The target was the DUF3791 domain-containing protein from an unclassified Fibrobacter.

Target sequence, possibly a single domain of the protein: MCTAKELEFSVFVIHKLASAWGKTPAEVYAVLNDTKILDDYLIPCYDTLHTMGSEAVTAELTDFARERGVAV

Starting antibody Fv, numbered sequentially along each chain: VH: QVQLVQSGAELKKPGASVKLSCKASGYTFTDYKISWVKQATGQGLEWIGEIEPETGKTYYNEKFKGRATLTADKSTSTAYMELRSLRSEDSAVYFCARSGYGTGFDIWGTGTTVTVSS VL: DIQMTQSPSSLSASVGDRVTITCKASDHVYGDLAWYQQKPGQAPRLLISGASKLQTGVPSRFSGSGTGKDYTLTISSLQPEDFATYYCQQYLLFPLTFGGGTKVEIK

This is the structural model for those sequences.
Amino acid sequence: MCTAKELEFSVFVIHKLASAWGKTPAEVYAVLNDTKILDDYLIPCYDTLHTMGSEAVTAELTDFARERGVAV
Amino acid sequence: QVQLVQSGAELKKPGASVKLSCKASGYTFTDYKISWVKQATGQGLEWIGEIEPETGKTYYNEKFKGRATLTADKSTSTAYMELRSLRSEDSAVYFCARSGYGTGFDIWGTGTTVTVSS
Amino acid sequence: DIQMTQSPSSLSASVGDRVTITCKASDHVYGDLAWYQQKPGQAPRLLISGASKLQTGVPSRFSGSGTGKDYTLTISSLQPEDFATYYCQQYLLFPLTFGGGTKVEIK
Repeated sequence: MCTAKELEFSVFVIHKLASAWGKTPAEVYAVLNDTKILDDYLIPCYDTLHTMGSEAVTAELTDFARERGVAV
Repeated sequence: QVQLVQSGAELKKPGASVKLSCKASGYTFTDYKISWVKQATGQGLEWIGEIEPETGKTYYNEKFKGRATLTADKSTSTAYMELRSLRSEDSAVYFCARSGYGTGFDIWGTGTTVTVSS
Repeated sequence: DIQMTQSPSSLSASVGDRVTITCKASDHVYGDLAWYQQKPGQAPRLLISGASKLQTGVPSRFSGSGTGKDYTLTISSLQPEDFATYYCQQYLLFPLTFGGGTKVEIK
């Protein structure tokens, strides 16, 4: 179950990653969804991630994506 | 202006190691990733791995993991690839190439020929 | 691993011809696809990034298209300087992988 704040944060993060990865927001969503990062990390860890600065969140998710084999 | 200049040709015996260099100039070295690519004579391109010079973080093609080591020296803007336990199949031209995010390899090095012969 | 299959492996064409090279990925690459040109004795040259984004200094006769798994490089009017080997590359997932190449020869 995704709260309104979790949804809002996820959209914000997707747009930040899009800028950082040189991809469209739709491509970022597809990658996060297909690799399960959205469901396994971004949403479940909202309480921690949303307290971080946008650059730190971007770096953390980029690191996680690389561990999942995404070439970012 | 923007360029990657690679070290000169290497002649090695089987079992030896080689360390290739790739010196960047004309851009901020730590803003881009560096990849290494193998091309045996008359063959296609095979990705070996990449390094983020800012952090030292690497990712390797499993085919080369355990034999290839990628490093970067920020103070000299130079990336290195060491390949150990050389075999005749390692005879190839080795390129370094830089990439940004969401792009292919926009700048390629000059290539270093490695010849492994008994 | 994402396998990249190029076709044809070679072709011959005349100056002025329209040339089409295809690249098929074994899984979706979401437009994270590049095209390179390589002439003998030289490093590859990036032509197209992001499936369709022409690089600075690359002639406009080169174009890229495609989505999902299927991508195409087109040379609208082949010139004498275009004989080379062309490679596609996906950069979505590690390991980064290249197609086998397409050698373009001028008749």

All structures and binding effects described here were predicted by computation, and none was measured in a laboratory.

The first mutant carried light-chain Leu93→Phe, in CDR-L3, and its predicted effect was stronger binding. Leu93 had rested against Val70, in the target's C-terminal loop, and the phenylalanine kept that contact. Next door, light-chain Leu92 gained a contact with Val31 on a target helix. The broader aromatic side chain may have covered the nonpolar surface more fully and helped settle its neighbor against the target. This mutant became the template, the design on which further mutations were made.

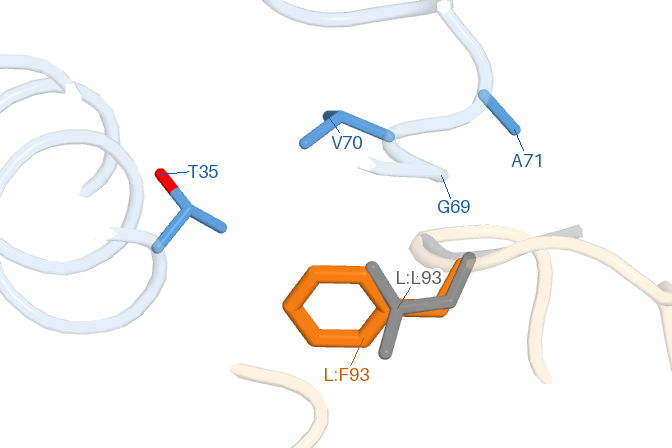
Light-chain Leu93→Phe beside target Thr35, Gly69, Val70 and Ala71, with the old side chain in gray, the new one in orange and the target's residues in blue. These views use one predicted model apiece and draw its polar contacts as dashes; the text goes by what most predictions agree on, which may be fewer bonds.

Scoring light-chain Gln55→Glu, in CDR-L2, suggested essentially unchanged binding to the target in the modelled complex. Neither the glutamine nor the glutamate made a lasting contact with the target. The mutation added a negative charge with little change of shape, and that charge apparently had no partner near enough to matter. The template kept Gln55.

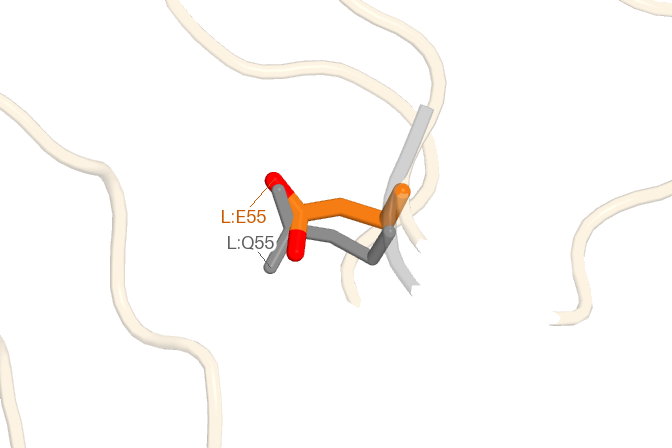
Light-chain Gln55→Glu, with no target residue close enough to be drawn.

The next mutant combined heavy-chain Lys33→Arg, in CDR-H1, with light-chain Phe93→Leu, and against the template it was computed to be far worse. Lys33 had hydrogen-bonded to the backbone of target Val72 while sitting near the like charge of target Arg66, and Phe93 had lain against target Val70. The mutant could not be placed reliably on the target, so it had no new contacts to interpret. Restoring leucine presumably undid the earlier gain, but the starting design had formed an interface with that same leucine. This suggested that the arginine contributed to the loss, perhaps because its bulkier charged tip fitted poorly beside Arg66. Neither mutation was kept.

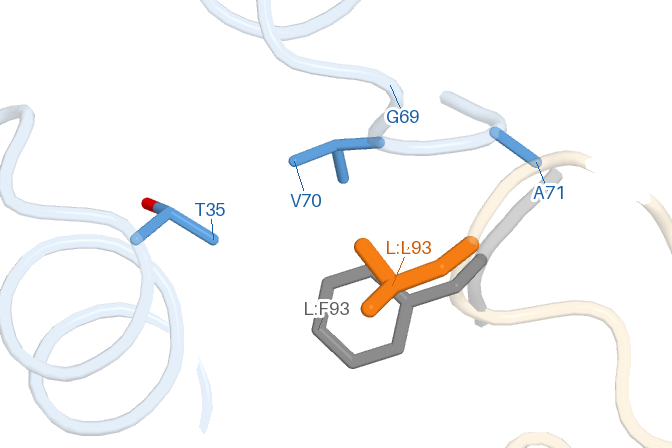
Light-chain Phe93→Leu beside target Thr35, Gly69, Val70 and Ala71.

With light-chain Asp32→Gly, in CDR-L1, the modelled affinity was seemingly much lower than the template's. Asp32 had occupied a mixed electrostatic setting, forming a salt bridge with target Lys23 while lying close to the negative charge of target Glu27. Glycine removed both interactions and only grazed Lys23. Light-chain Tyr30 picked up a contact with target Val31, which evidently did not compensate. Leaving Lys23 without a polar partner probably mattered, and glycine may also have made the loop more flexible. Asp32 stayed in the template.

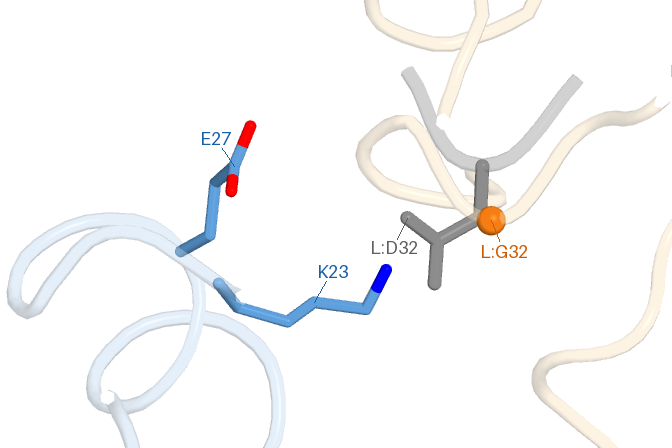
Light-chain Asp32→Gly beside target Lys23 and Glu27.

Heavy-chain Tyr101→Asn, in CDR-H3, was paired with light-chain Asp32→Ser, and the predicted effect was much stronger binding. Tyr101 had leaned on target Val72, whereas the smaller asparagine hydrogen-bonded to the backbone of target Ala20. On the light chain, Ser32 replaced the salt bridge to Lys23 with a hydrogen bond and brought no negative charge near Glu27. Serine could therefore offer Lys23 the partner that glycine could not, without the repulsion expected from aspartate. Both changes were chemically plausible sources of the gain, and this mutant could not separate them. Both went into the new template.

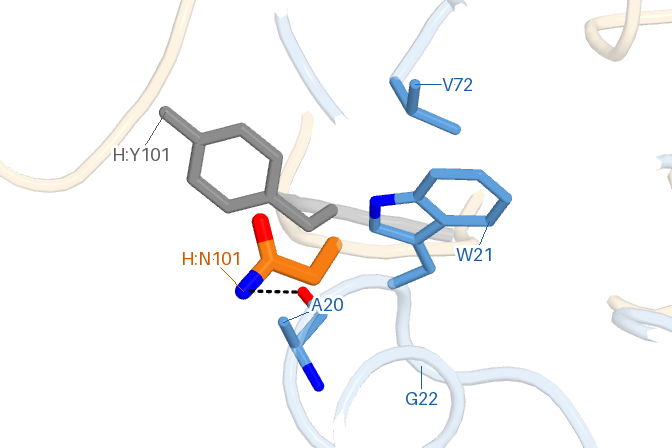
Heavy-chain Tyr101→Asn beside target Ala20, Trp21, Gly22 and Val72.

Scoring light-chain Ser32→Asp together with light-chain Phe93→Ile gave a prediction of poorer binding. Aspartate restored the salt bridge to target Lys23, along with the like-charge encounter with Glu27. In the current template Phe93 reached both Thr35 and Val70 of the target, but isoleucine reached only Val70. Light-chain Leu92 also lost its contact with target Val31, while light-chain Tyr30 gained one with Glu27. The returning repulsion, the reduced nonpolar coverage or both could have caused the decline. The template retained Ser32 and Phe93.

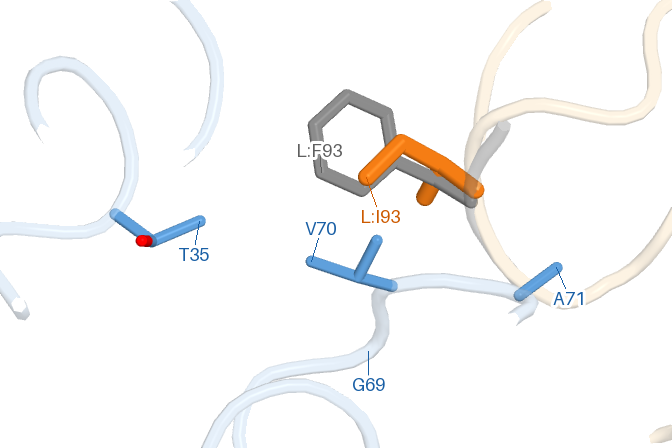
Light-chain Phe93→Ile beside target Thr35, Gly69, Val70 and Ala71.

Light-chain Leu92→Tyr, in CDR-L3, was entered against the template with a prediction of worse binding. Like leucine, the tyrosine contacted target Val31 and made a backbone-to-backbone hydrogen bond with target Ala71. Light-chain Phe93 even added a contact with target Gly69, so the contacts did not explain the loss. Possibly a long, flat ring with a polar tip suited the space beside Val31 less well than an aliphatic side chain did. The tyrosine was not carried forward.

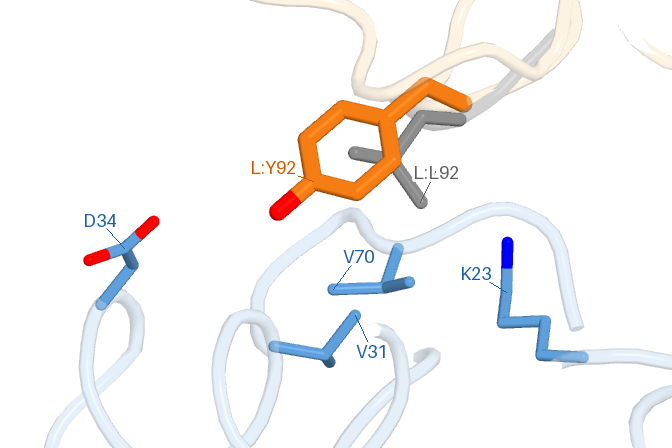
Light-chain Leu92→Tyr beside target Lys23, Val31, Asp34 and Val70.

The heavy-chain Lys33→Phe mutant appeared to have a far lower predicted affinity than the template. Phenylalanine removed the positive charge near target Arg66, but it could not make the lysine's hydrogen bond to the Val72 backbone, and it only brushed those two residues. The disturbance spread as well: heavy-chain Glu52 lost its salt bridge with Arg66, and heavy-chain Gly102 lost its backbone hydrogen bond with target Trp21. Taken with the arginine mutant, this suggested that the site needed a slender hydrogen-bond donor, and that the lysine was worth its like-charge cost. Lys33 was retained.

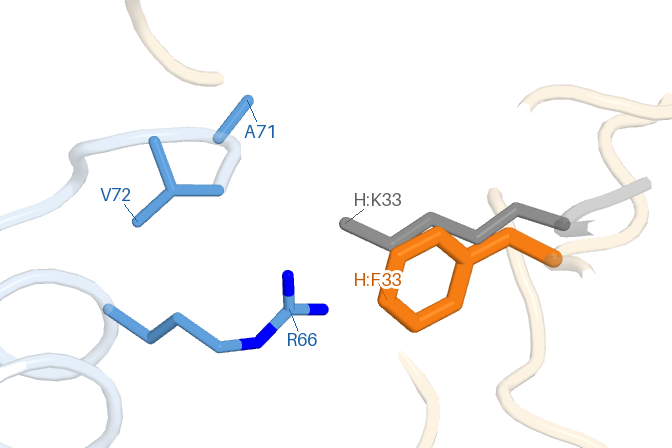
Heavy-chain Lys33→Phe beside target Arg66, Ala71 and Val72.

For light-chain Tyr30→Arg, in CDR-L1, the computed effect was weaker binding. Tyr30 had lain along a target helix, touching Ala30 and Asp34 and hydrogen-bonding to the latter. Arginine kept the Ala30 contact and formed a salt bridge with Asp34, but no longer packed against that residue. A salt bridge on a protein surface competes with water, and fixing a flexible side chain in place has its own cost. The tyrosine's combination of a rigid ring and a hydroxyl was probably the better match, and it remained in the template.

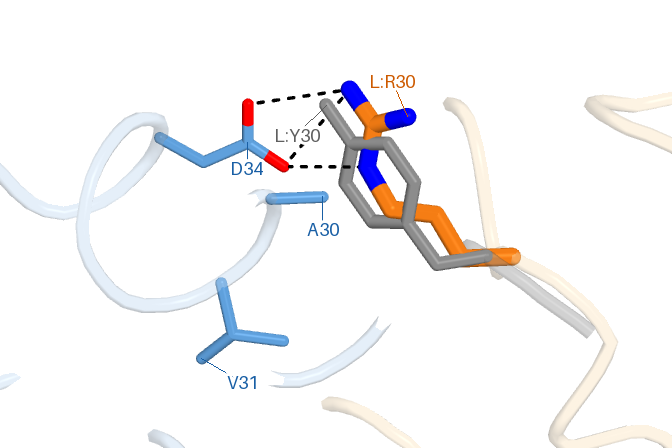
Light-chain Tyr30→Arg beside target Ala30, Val31 and Asp34.

Scoring light-chain Tyr30→Asn with light-chain Gly31→Arg pointed to poorer predicted binding. The short asparagine gave up the tyrosine's contacts with target Ala30 and Asp34, settling instead against Glu27 and hydrogen-bonding to its backbone. Arg31, like the glycine before it, made only glancing contact with Glu27, and no salt bridge formed despite the opposite charges. Light-chain Leu92 again lost target Val31. The result was consistent with a preference for the ring at light-chain position 30, although replacing the glycine may also have strained the loop. Both mutations were dropped.

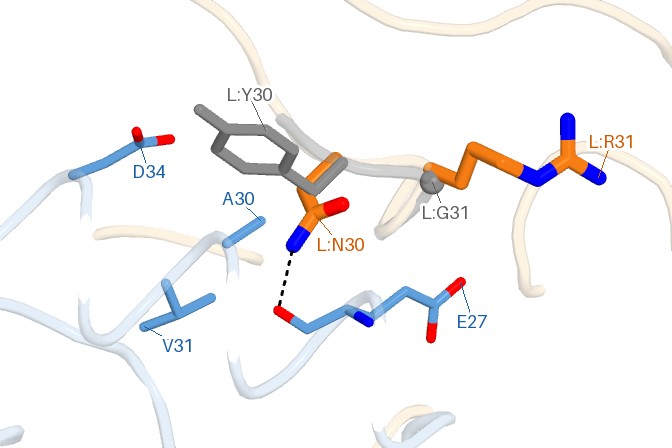
Light-chain Tyr30→Asn and Gly31→Arg beside target Glu27, Ala30, Val31 and Asp34.

Heavy-chain Asn101→Leu with heavy-chain Gly102→Lys, both in CDR-H3, was computed to bind worse than the template. Asn101 had hydrogen-bonded to the backbone of target Ala20, and Gly102 had paired its own backbone with that of Trp21. Leucine, which has no polar side-chain group, merely skimmed Ala20 and Trp21, while the lysine lay against target Gly22 without the backbone bond. The end of a helix often exposes carbonyl groups that can accept hydrogen bonds, and leaving them unpartnered was a plausible cause of the loss. The share of each mutation was unknown, and neither was kept.

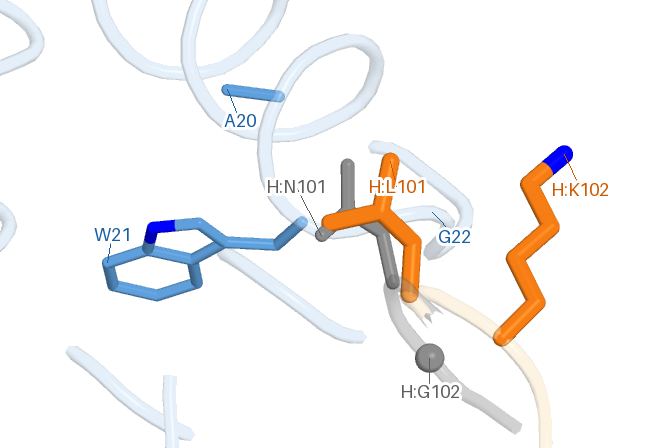
Heavy-chain Asn101→Leu and Gly102→Lys beside target Ala20, Trp21 and Gly22.

Light-chain Leu96→Phe, in CDR-L3, seemingly left the modelled affinity far below the template's. Leu96 had been only marginally in contact with target Ala71, and the phenylalanine pressed against it more fully. At the same time, light-chain Phe94 lost its packing against target Gly69. The larger ring may have crowded the target's C-terminal loop and shifted it from its seat on CDR-L3, so that filling an apparent gap cost more than it gained. Leu96 was retained.

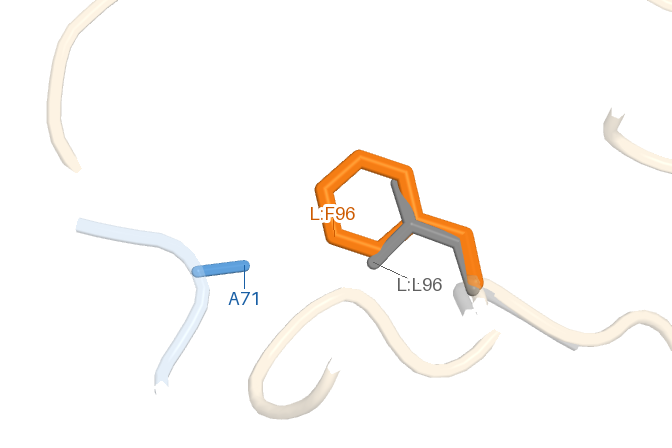
Light-chain Leu96→Phe beside target Ala71.

The expected effect of heavy-chain Lys57→Asp, in CDR-H2, was that binding became neither stronger nor weaker. Lys57 had formed a salt bridge with target Asp63, whereas the aspartate made no persistent contact with the target. Since even a charge reversal was tolerated, that salt bridge probably contributed little, and the shorter aspartate may have stayed too far away to be repelled. The template kept Lys57.

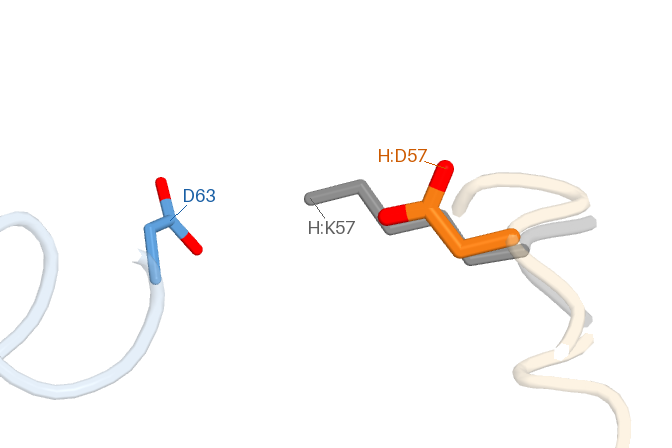
Heavy-chain Lys57→Asp beside target Asp63.

Scoring light-chain Tyr91→Pro, in CDR-L3, suggested much poorer binding in the modelled complex. Both residues had only slight contact with target Ala71, but the surrounding interface rearranged. Heavy-chain Gly102 switched its backbone hydrogen bond from target Trp21 to Ala71, heavy-chain Asn101 gained a contact with target Val72, and light-chain Leu92 lost target Val31. Tyr91 may thus have been supporting the binding loops from behind. Proline, which removed the aromatic ring and restricted the backbone, probably altered their shape. The mutation was not kept.

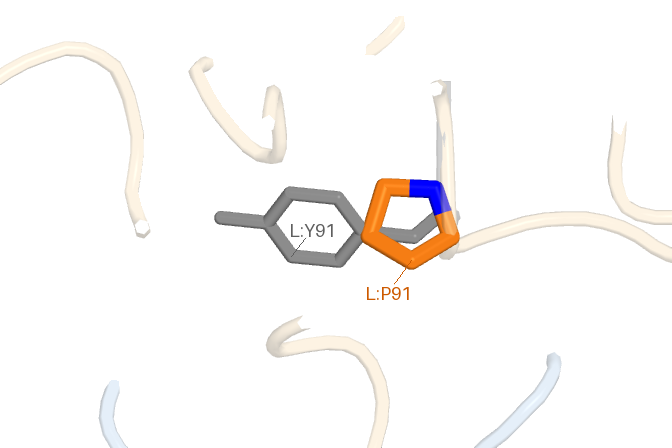
Light-chain Tyr91→Pro, with no target residue close enough to be drawn.

Set against the template, light-chain Leu92→Ile came out better in predicted binding. Isoleucine preserved both the contact with target Val31 and the backbone hydrogen bond with target Ala71, and light-chain Tyr30 now reached Val31 as well. The two side chains are the same size, but isoleucine branches closer to the backbone. That compact shape may have let Tyr30 close in on the helix, an advantage not seen with leucine or tyrosine at this position. The mutant became the template.

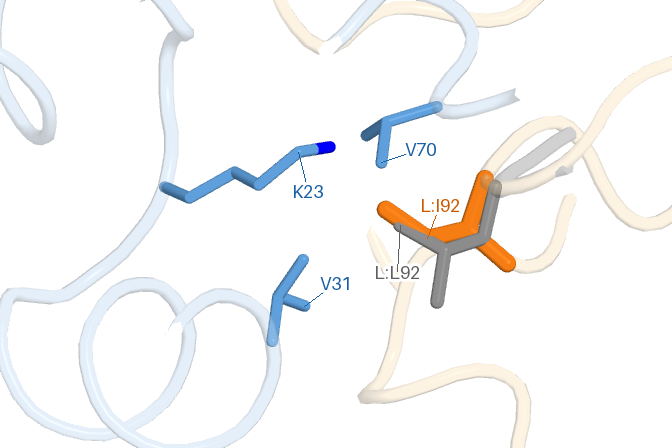
Light-chain Leu92→Ile beside target Lys23, Val31 and Val70.

This last template was the best design overall. It differed from the start by heavy-chain Tyr101→Asn and light-chain Asp32→Ser, Leu92→Ile and Leu93→Phe. It was predicted to bind far better than the starting design, with a confidently modelled interface.

Final sequence: VH: QVQLVQSGAELKKPGASVKLSCKASGYTFTDYKISWVKQATGQGLEWIGEIEPETGKTYYNEKFKGRATLTADKSTSTAYMELRSLRSEDSAVYFCARSGNGTGFDIWGTGTTVTVSS VL: DIQMTQSPSSLSASVGDRVTITCKASDHVYGSLAWYQQKPGQAPRLLISGASKLQTGVPSRFSGSGTGKDYTLTISSLQPEDFATYYCQQYIFFPLTFGGGTKVEIK

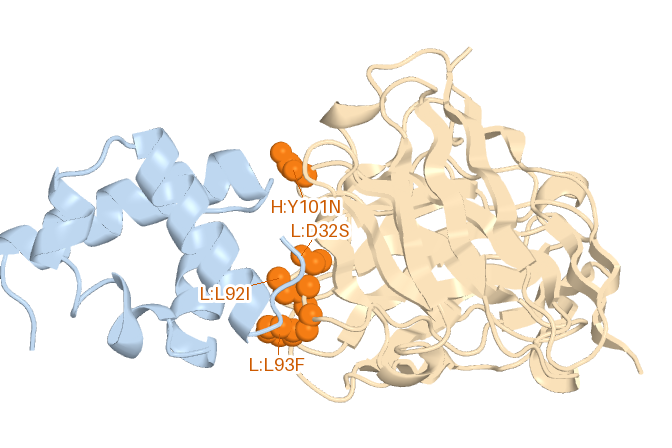
The whole final complex, with the target in pale blue, the binder in pale orange and the side chains that differ from the start as orange spheres.

Against this target, the predictions favored a closely fitted nonpolar surface over Val31, Thr35 and the C-terminal loop from Gly69 to Ala71. On the light chain, that meant a compact, branched aliphatic residue at position 92 and an aromatic ring at 93. Light-chain Phe94 lay across Arg66 and the same loop, and the backbones of light-chain residues 92 and 94 hydrogen-bonded to Ala71 and Gly69 respectively. The helix face bearing Ala30, Val31 and Asp34 was best served by light-chain Tyr30, which supplied both packing and a hydrogen bond.

Elsewhere, the predictions favored well-placed polar groups. The best design had a small, neutral hydrogen-bonding residue at light-chain 32, facing target Lys23 near Glu27, and heavy-chain Asn101 and Gly102 bonded to the target backbone at Ala20 and Trp21, although the serine and asparagine were only ever introduced together. Heavy-chain position 33 did best as a lysine reaching the Val72 backbone. Heavy-chain Glu50 and Glu52 formed salt bridges with target Arg66, but neither they nor light-chain Phe94 were mutated, so their importance was inferred from contacts alone. Light-chain 55 and heavy-chain 57 tolerated the charge changes tried.

The predictions argued against bulkier residues at heavy-chain 33 and light-chain 92 and 96, glycine at light-chain 32, proline at light-chain 91, and trading the ring at light-chain 30 for a salt bridge.